Our target is a bacterial enzyme, 4a-hydroxytetrahydrobiopterin dehydratase. The site combines a largely hydrophobic helix face, a neighbouring strand and the loops around them.

Here is the target's sequence: MNEKQFSYFLENDWEVQGNEKQASKIFEFKNFKRAFSWMTSLAFEAENQNHHPEWKNIYNKVEVTLTTHDIGMLSEKDVRLATVMDTEFEKHNY

And here is our starting minibinder, 73 residues long: GLSRNEKLREQMAEVMKKMMEVQDKFYAEEAEVKKENPDPSEAWKIIMKLLMKAAAKVMPLGDKYDALEAQLN

Here is the predicted structure of the unmutated complex.
């Protein structure tokens, strides 16, 4: 992961943990429907990218953790998925 | 009036209750899938399908809630 990719996480409120091993963020929606709408869109995107998050939905919140399991740390795949997660959050949390 | 807004709020509460029931069912199913599939890759495939089924139930309920809320004055 290069310096620009690492900066993406910091600039967009992702918590980078374990010396670049993972990044986490809590997305809080206006209500449960919007959280599920976003999760559905991201499920399709994760499948399209062939890269999947670990996440947990709690009412209007989705707790996300990103990592690249085969190398045990963050990679460009995590940044690419995080970018869509942040962009789609704005579209779904109206 | 008072009676109209109270009836709308009662309908909204009922819709919210149905959405929460869908969420509770999804949580129970997700927990079971994770228990039966300790490999996160395999669990993901099943959980994604469960999420899509839950979303299909939640979306129209959420639309109904929003429509009722818009009728409050």

Every structure and binding outcome that follows is computed rather than measured. At the outset, the binder's first helix meets the target around Asn57 and Tyr59, while its second lies along the target helix bearing Phe32, Phe36 and Ala43.

We begin with V58L, in the second helix, where valine rests against target Phe32, Lys33 and Phe36. Predicted binding goes up. Leucine keeps only Phe32, but contacts shift elsewhere, including a new salt bridge from binder Lys34 to target Glu54. The longer side chain may seat the binder differently, and we carry it forward.

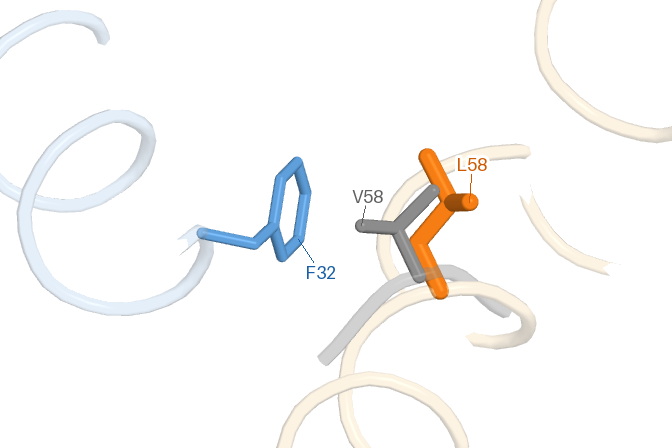
V58L beside target Phe32, with the old side chain gray, the new one orange and target residues blue. In every panel, a dashed line is a polar contact in that particular model; the description keeps to bonds found in a majority of the models.

Next comes K34R/D63W. Each position holds a salt bridge: first-helix Lys34 to target Glu54, and second-helix Asp63 to target Lys33. This is predicted to be a far worse binder than the running best, and no reliable complex emerges. Arginine keeps its charge while tryptophan cannot form a salt bridge, so D63W is a suspect, though it isn't isolated.

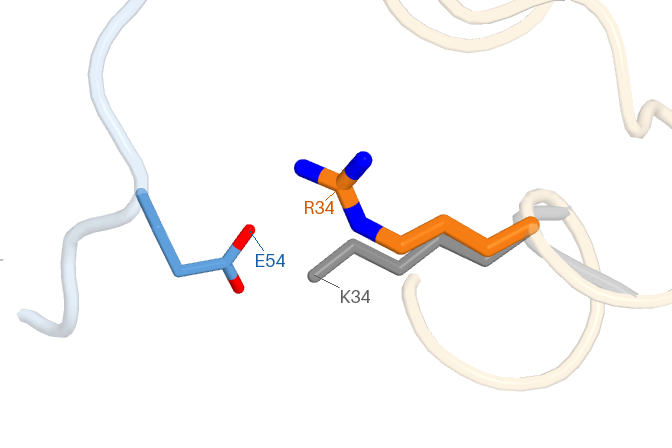
K34R overlaid on the earlier design's pose, near target Glu54.

K34D/D63W alters the same two bridges. Bearing these mutations, the binder is expected to bind far less strongly, again with its placement uncertain. Aspartate could repel target Glu54, but both pairs remove the lysine and add the tryptophan, so we cannot divide the blame.

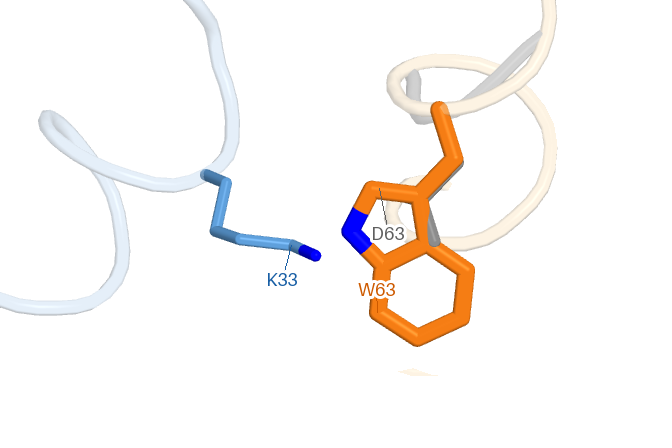
D63W overlaid on the earlier design's pose, near target Lys33.

W44Q replaces a second-helix tryptophan nestled among target Ala43, Ala46, His52, Pro53 and Trp55. The computed verdict is strongly detrimental, with no dependable binding arrangement. Presumably a smaller, polar glutamine cannot fill the space the broad ring covered.

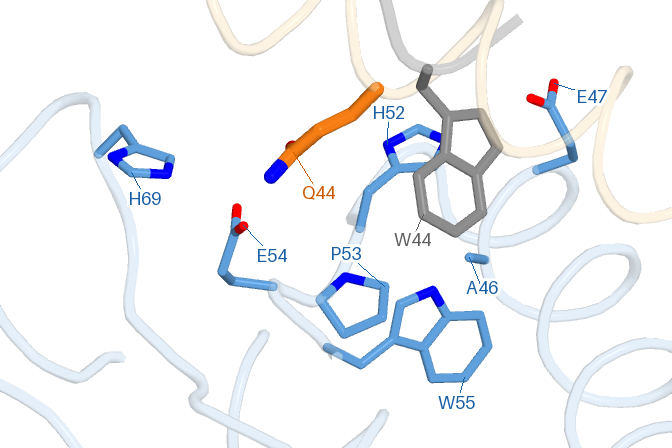
W44Q with target Ala46, His52, Pro53, Trp55 and their neighbours.

Now take E21A/A55G. Glu21, in the first helix, has no lasting target contact; Ala55, in the second, leans on target Phe36. With both in place, the modelled binder appears to far outbind the running best. Ala21 stays out of contact and Gly55 only grazes Phe36, but binder Trp44 gains a hydrogen bond to target Ala43's backbone and packing against Glu47, while binder Met48 reaches target Phe44. Losing a methyl group may let the helix settle closer, though either mutation could contribute. We keep both.

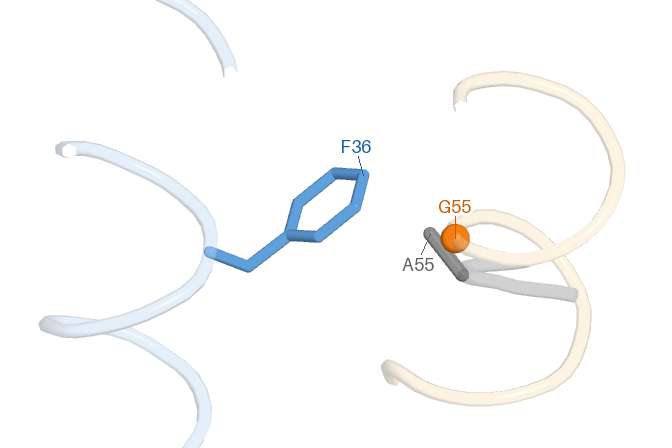
A55G beside target Phe36.

M52L changes a second-helix methionine that now sits against target Thr40. The variant is predicted to bind about as well. Leucine brushes target Phe36 and Thr40, perhaps an adequate hydrophobic substitute, but methionine stays.

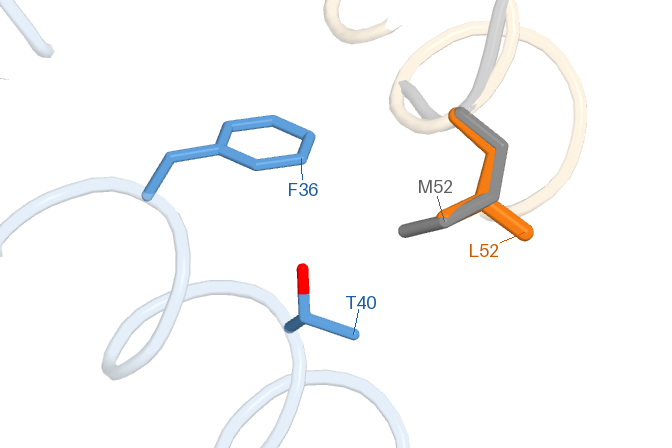
M52L beside target Phe36 and Thr40.

The next step is Y65K, where a second-helix tyrosine lies against target Tyr59. Predicted binding drops steeply, and the binder cannot be placed with confidence. A flexible, charged lysine is probably a poor replacement for contact between rings.

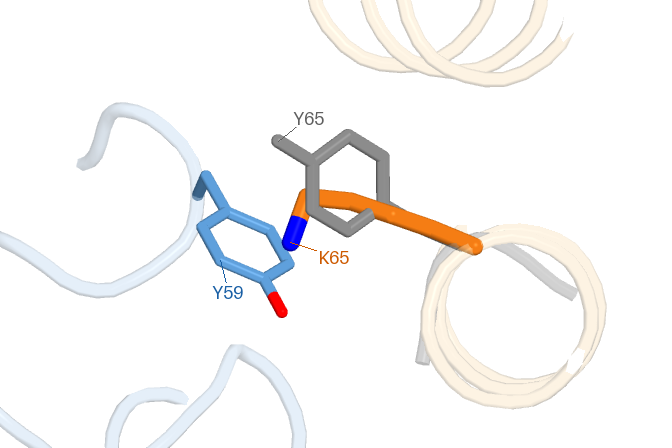
Y65K overlaid on the earlier design's pose, near target Tyr59.

With M48F, we change a second-helix methionine spanning target Ala43, Phe44 and Glu47. The prediction is a worse binder. Phenylalanine retains the first two contacts and loses Glu47, suggesting that a rigid ring follows this surface less well than a flexible chain.

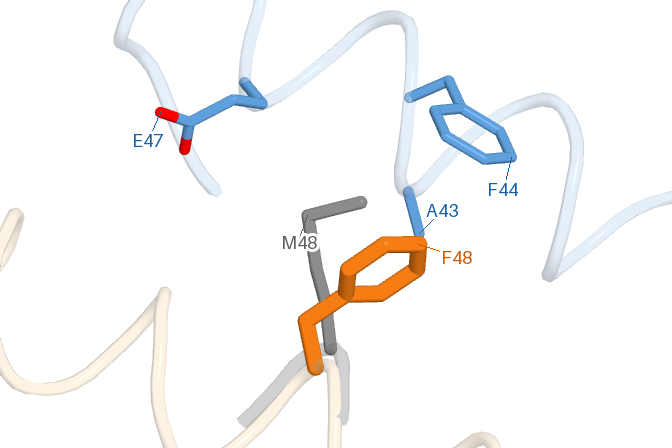
M48F among target Ala43, Phe44 and Glu47.

P40H sits at the start of the second helix, where proline just skims target His52. With histidine there, the binder is expected to bind less strongly. The new ring meets target His69, so the contacts don't explain the loss; proline's rigidity may help shape this end of the helix.

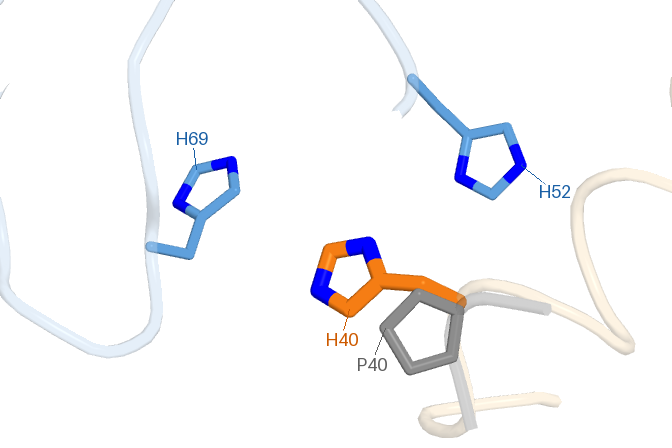
P40H near target His52 and His69.

Back on the first helix, Q23N shortens a glutamine that touches and hydrogen-bonds to target Asn57. The computed verdict is beneficial. Asparagine bonds to that residue's backbone, so the shorter amide may suit the strand better. Elsewhere, binder Met52 gains target Phe36, and binder Asp66 loses a hydrogen bond to target Asn31. This becomes the running best.

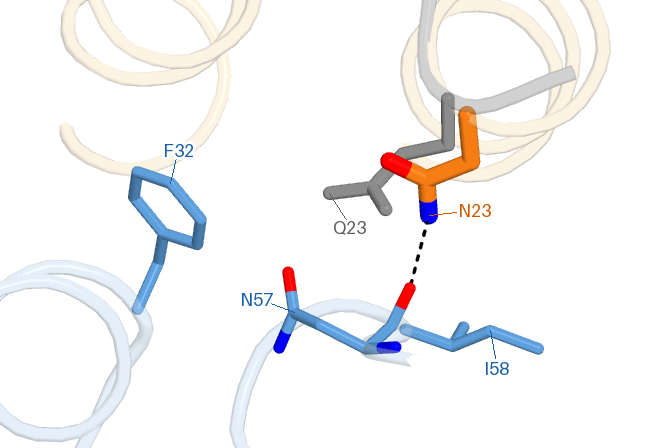
Q23N with target Phe32, Asn57 and Ile58.

E36N removes a first-helix charge that has no persistent partner on the target. In the prediction, it appears to match the running best. Asparagine finds no partner either, which likely explains the indifference, and we keep glutamate.

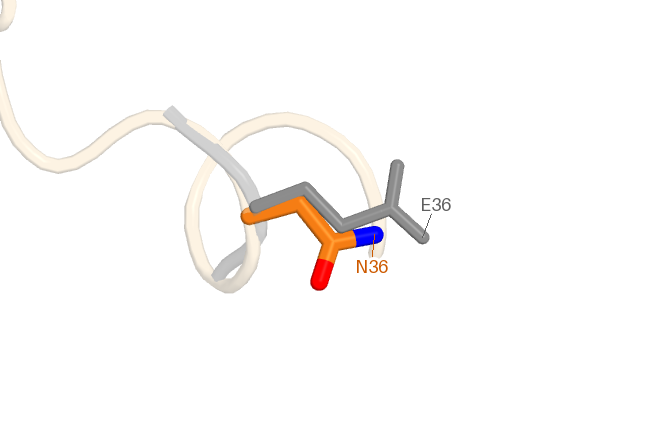
E36N, with no target residue near enough to draw.

Consider S41D, early in the second helix, where serine lightly touches target Asn50 and His52. This variant is predicted to bind far worse. Aspartate keeps those glancing contacts, but binder Trp44 loses its hydrogen bond to target Ala43 and its contact with Glu47, and binder Met48 leaves target Phe44. Added bulk or charge may nudge the helix out of position.

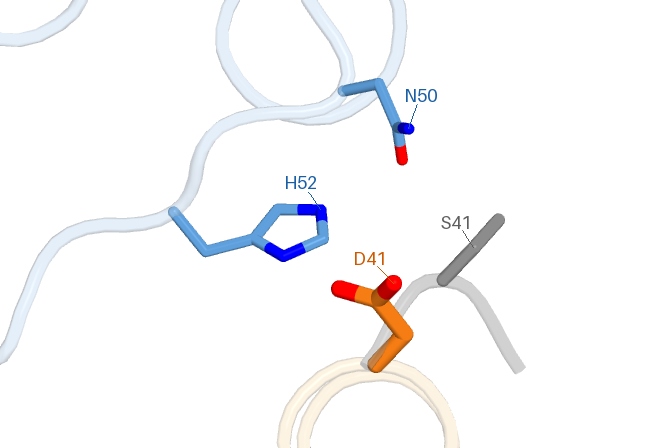
S41D beside target Asn50 and His52.

Y65F takes the hydroxyl off the binder ring that meets target Tyr59. Predicted binding stays put. Phenylalanine preserves the contact; alongside the lysine result, that suggests the ring matters more than its hydroxyl. Tyrosine remains.

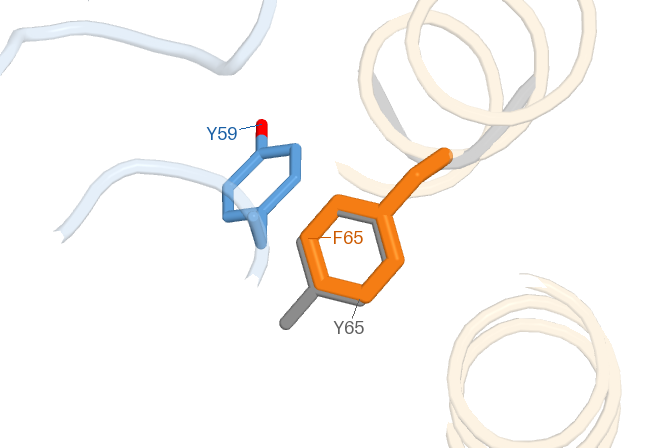
Y65F beside target Tyr59.

Y27I/M52N involves both helices. Binder Tyr27 lies along target Lys56 and hydrogen-bonds to the backbone of Asn57, while binder Met52 covers target Phe36 and Thr40. We get a far worse predicted binder, with no trustworthy placement. Isoleucine lacks tyrosine's hydroxyl, and asparagine brings polarity to a greasy patch; either or both could be responsible.

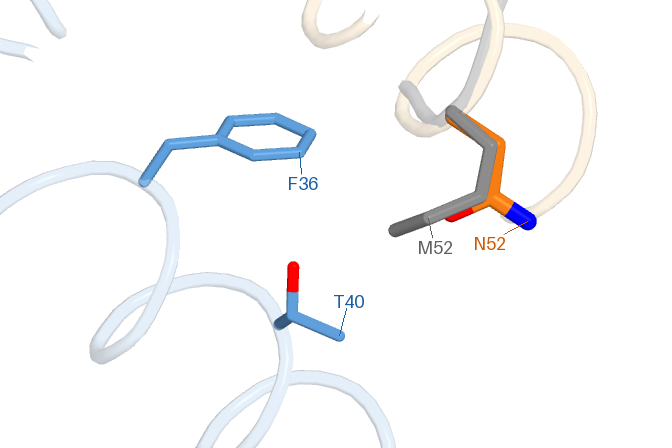
M52N overlaid on the earlier design's pose, near target Phe36 and Thr40.

In K45D/G55M, both second-helix residues start with faint contacts: Lys45 with target Glu47, and Gly55 with target Phe32 and Phe36. Bearing this pair, the binder is expected to bind much less strongly. Asp45 puts a negative charge beside Glu47. Met55 engages target Phe32, Phe36 and Met39, yet binder Trp44 loses its hydrogen bond and its Glu47 contact, and binder Met48 loses target Ala43. Repulsion and a wedging side chain are both plausible causes.

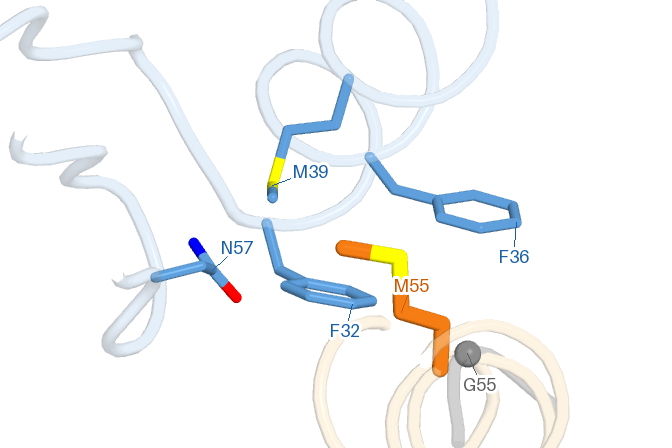
G55M among target Phe32, Phe36, Met39 and Asn57.

M20L/M48W replaces two binder methionines: first-helix Met20, which grazes target Ile58, and Met48, across target Ala43, Phe44 and Glu47. The computed verdict is detrimental. Binder Leu20 and Asn23 now press against Ile58, but Trp48 keeps only Ala43, and Trp44 again loses its hydrogen bond and Glu47 contact. This echoes M48F, although the pairing prevents us from blaming the ring alone.

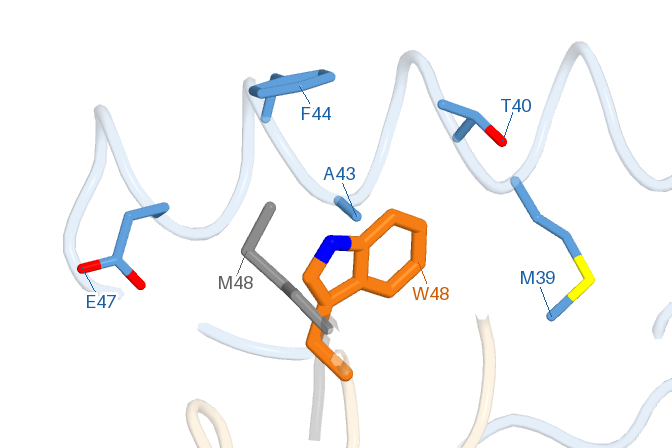
M48W among target Met39, Thr40, Ala43, Phe44 and Glu47.

S41L revisits the binder serine bordering target Asn50 and His52. With leucine in place, the modelled binder appears to fall far short of the running best. Leucine brushes only Asn50, binder Trp44 loses its hydrogen bond, and binder Met48 loses target Phe44 and Glu47. Since charged and hydrophobic replacements both suffer, serine's small size or its hydroxyl probably matters.

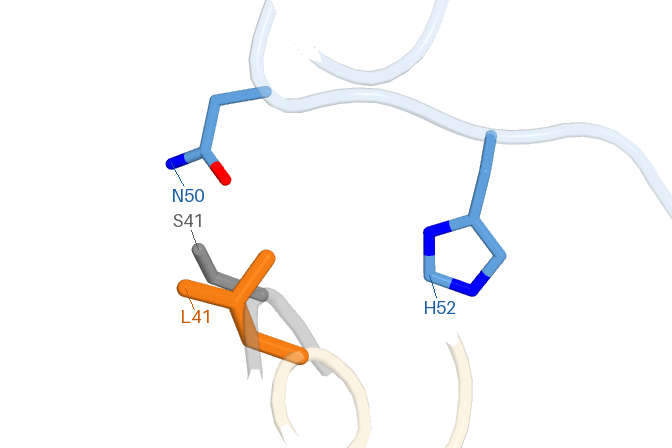
S41L beside target Asn50 and His52.

That leaves E21A/Q23N/A55G/V58L as the best design overall, with a confidently modelled interface and far better predicted binding than the start.

Its sequence is: GLSRNEKLREQMAEVMKKMMAVNDKFYAEEAEVKKENPDPSEAWKIIMKLLMKAGAKLMPLGDKYDALEAQLN

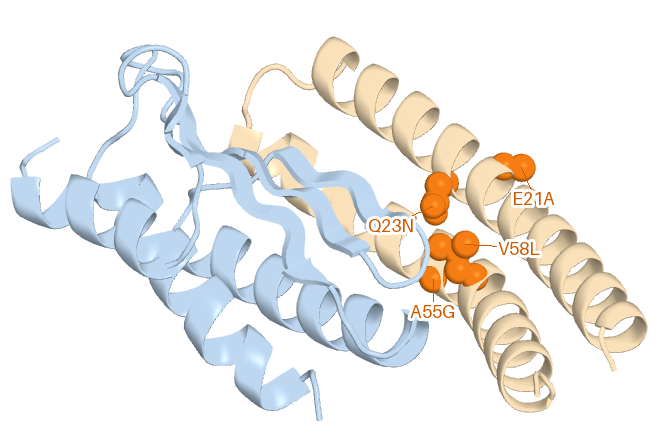
The whole final complex, with the target pale blue, the binder pale orange and side chains that differ from the start as orange spheres.

So what does this target want? On the binder's second helix, the predictions favor tryptophan at 44, lodged between target Ala43 and Trp55, and flexible methionine at 48. They favor hydrophobic side chains at 51 and 52 over target Phe36, leucine at 58 against target Phe32, and an aromatic ring at 65 against target Tyr59. On the first helix, the favored design has Asn23 and Tyr27 bonding to the backbone of target Asn57, and Lys34 pairing with target Glu54.

The predictions also favor proline at binder position 40, serine at 41 and, on the evidence of paired mutations, glycine at 55. They argue against bulk at 41, rings at 48 and lysine at 65, and more tentatively against a polar residue at 52, a long one at 55, tryptophan at 63, or acids facing target Glu47 and Glu54. Above all, they favor keeping binder Trp44 and Met48 well seated over adding contacts elsewhere.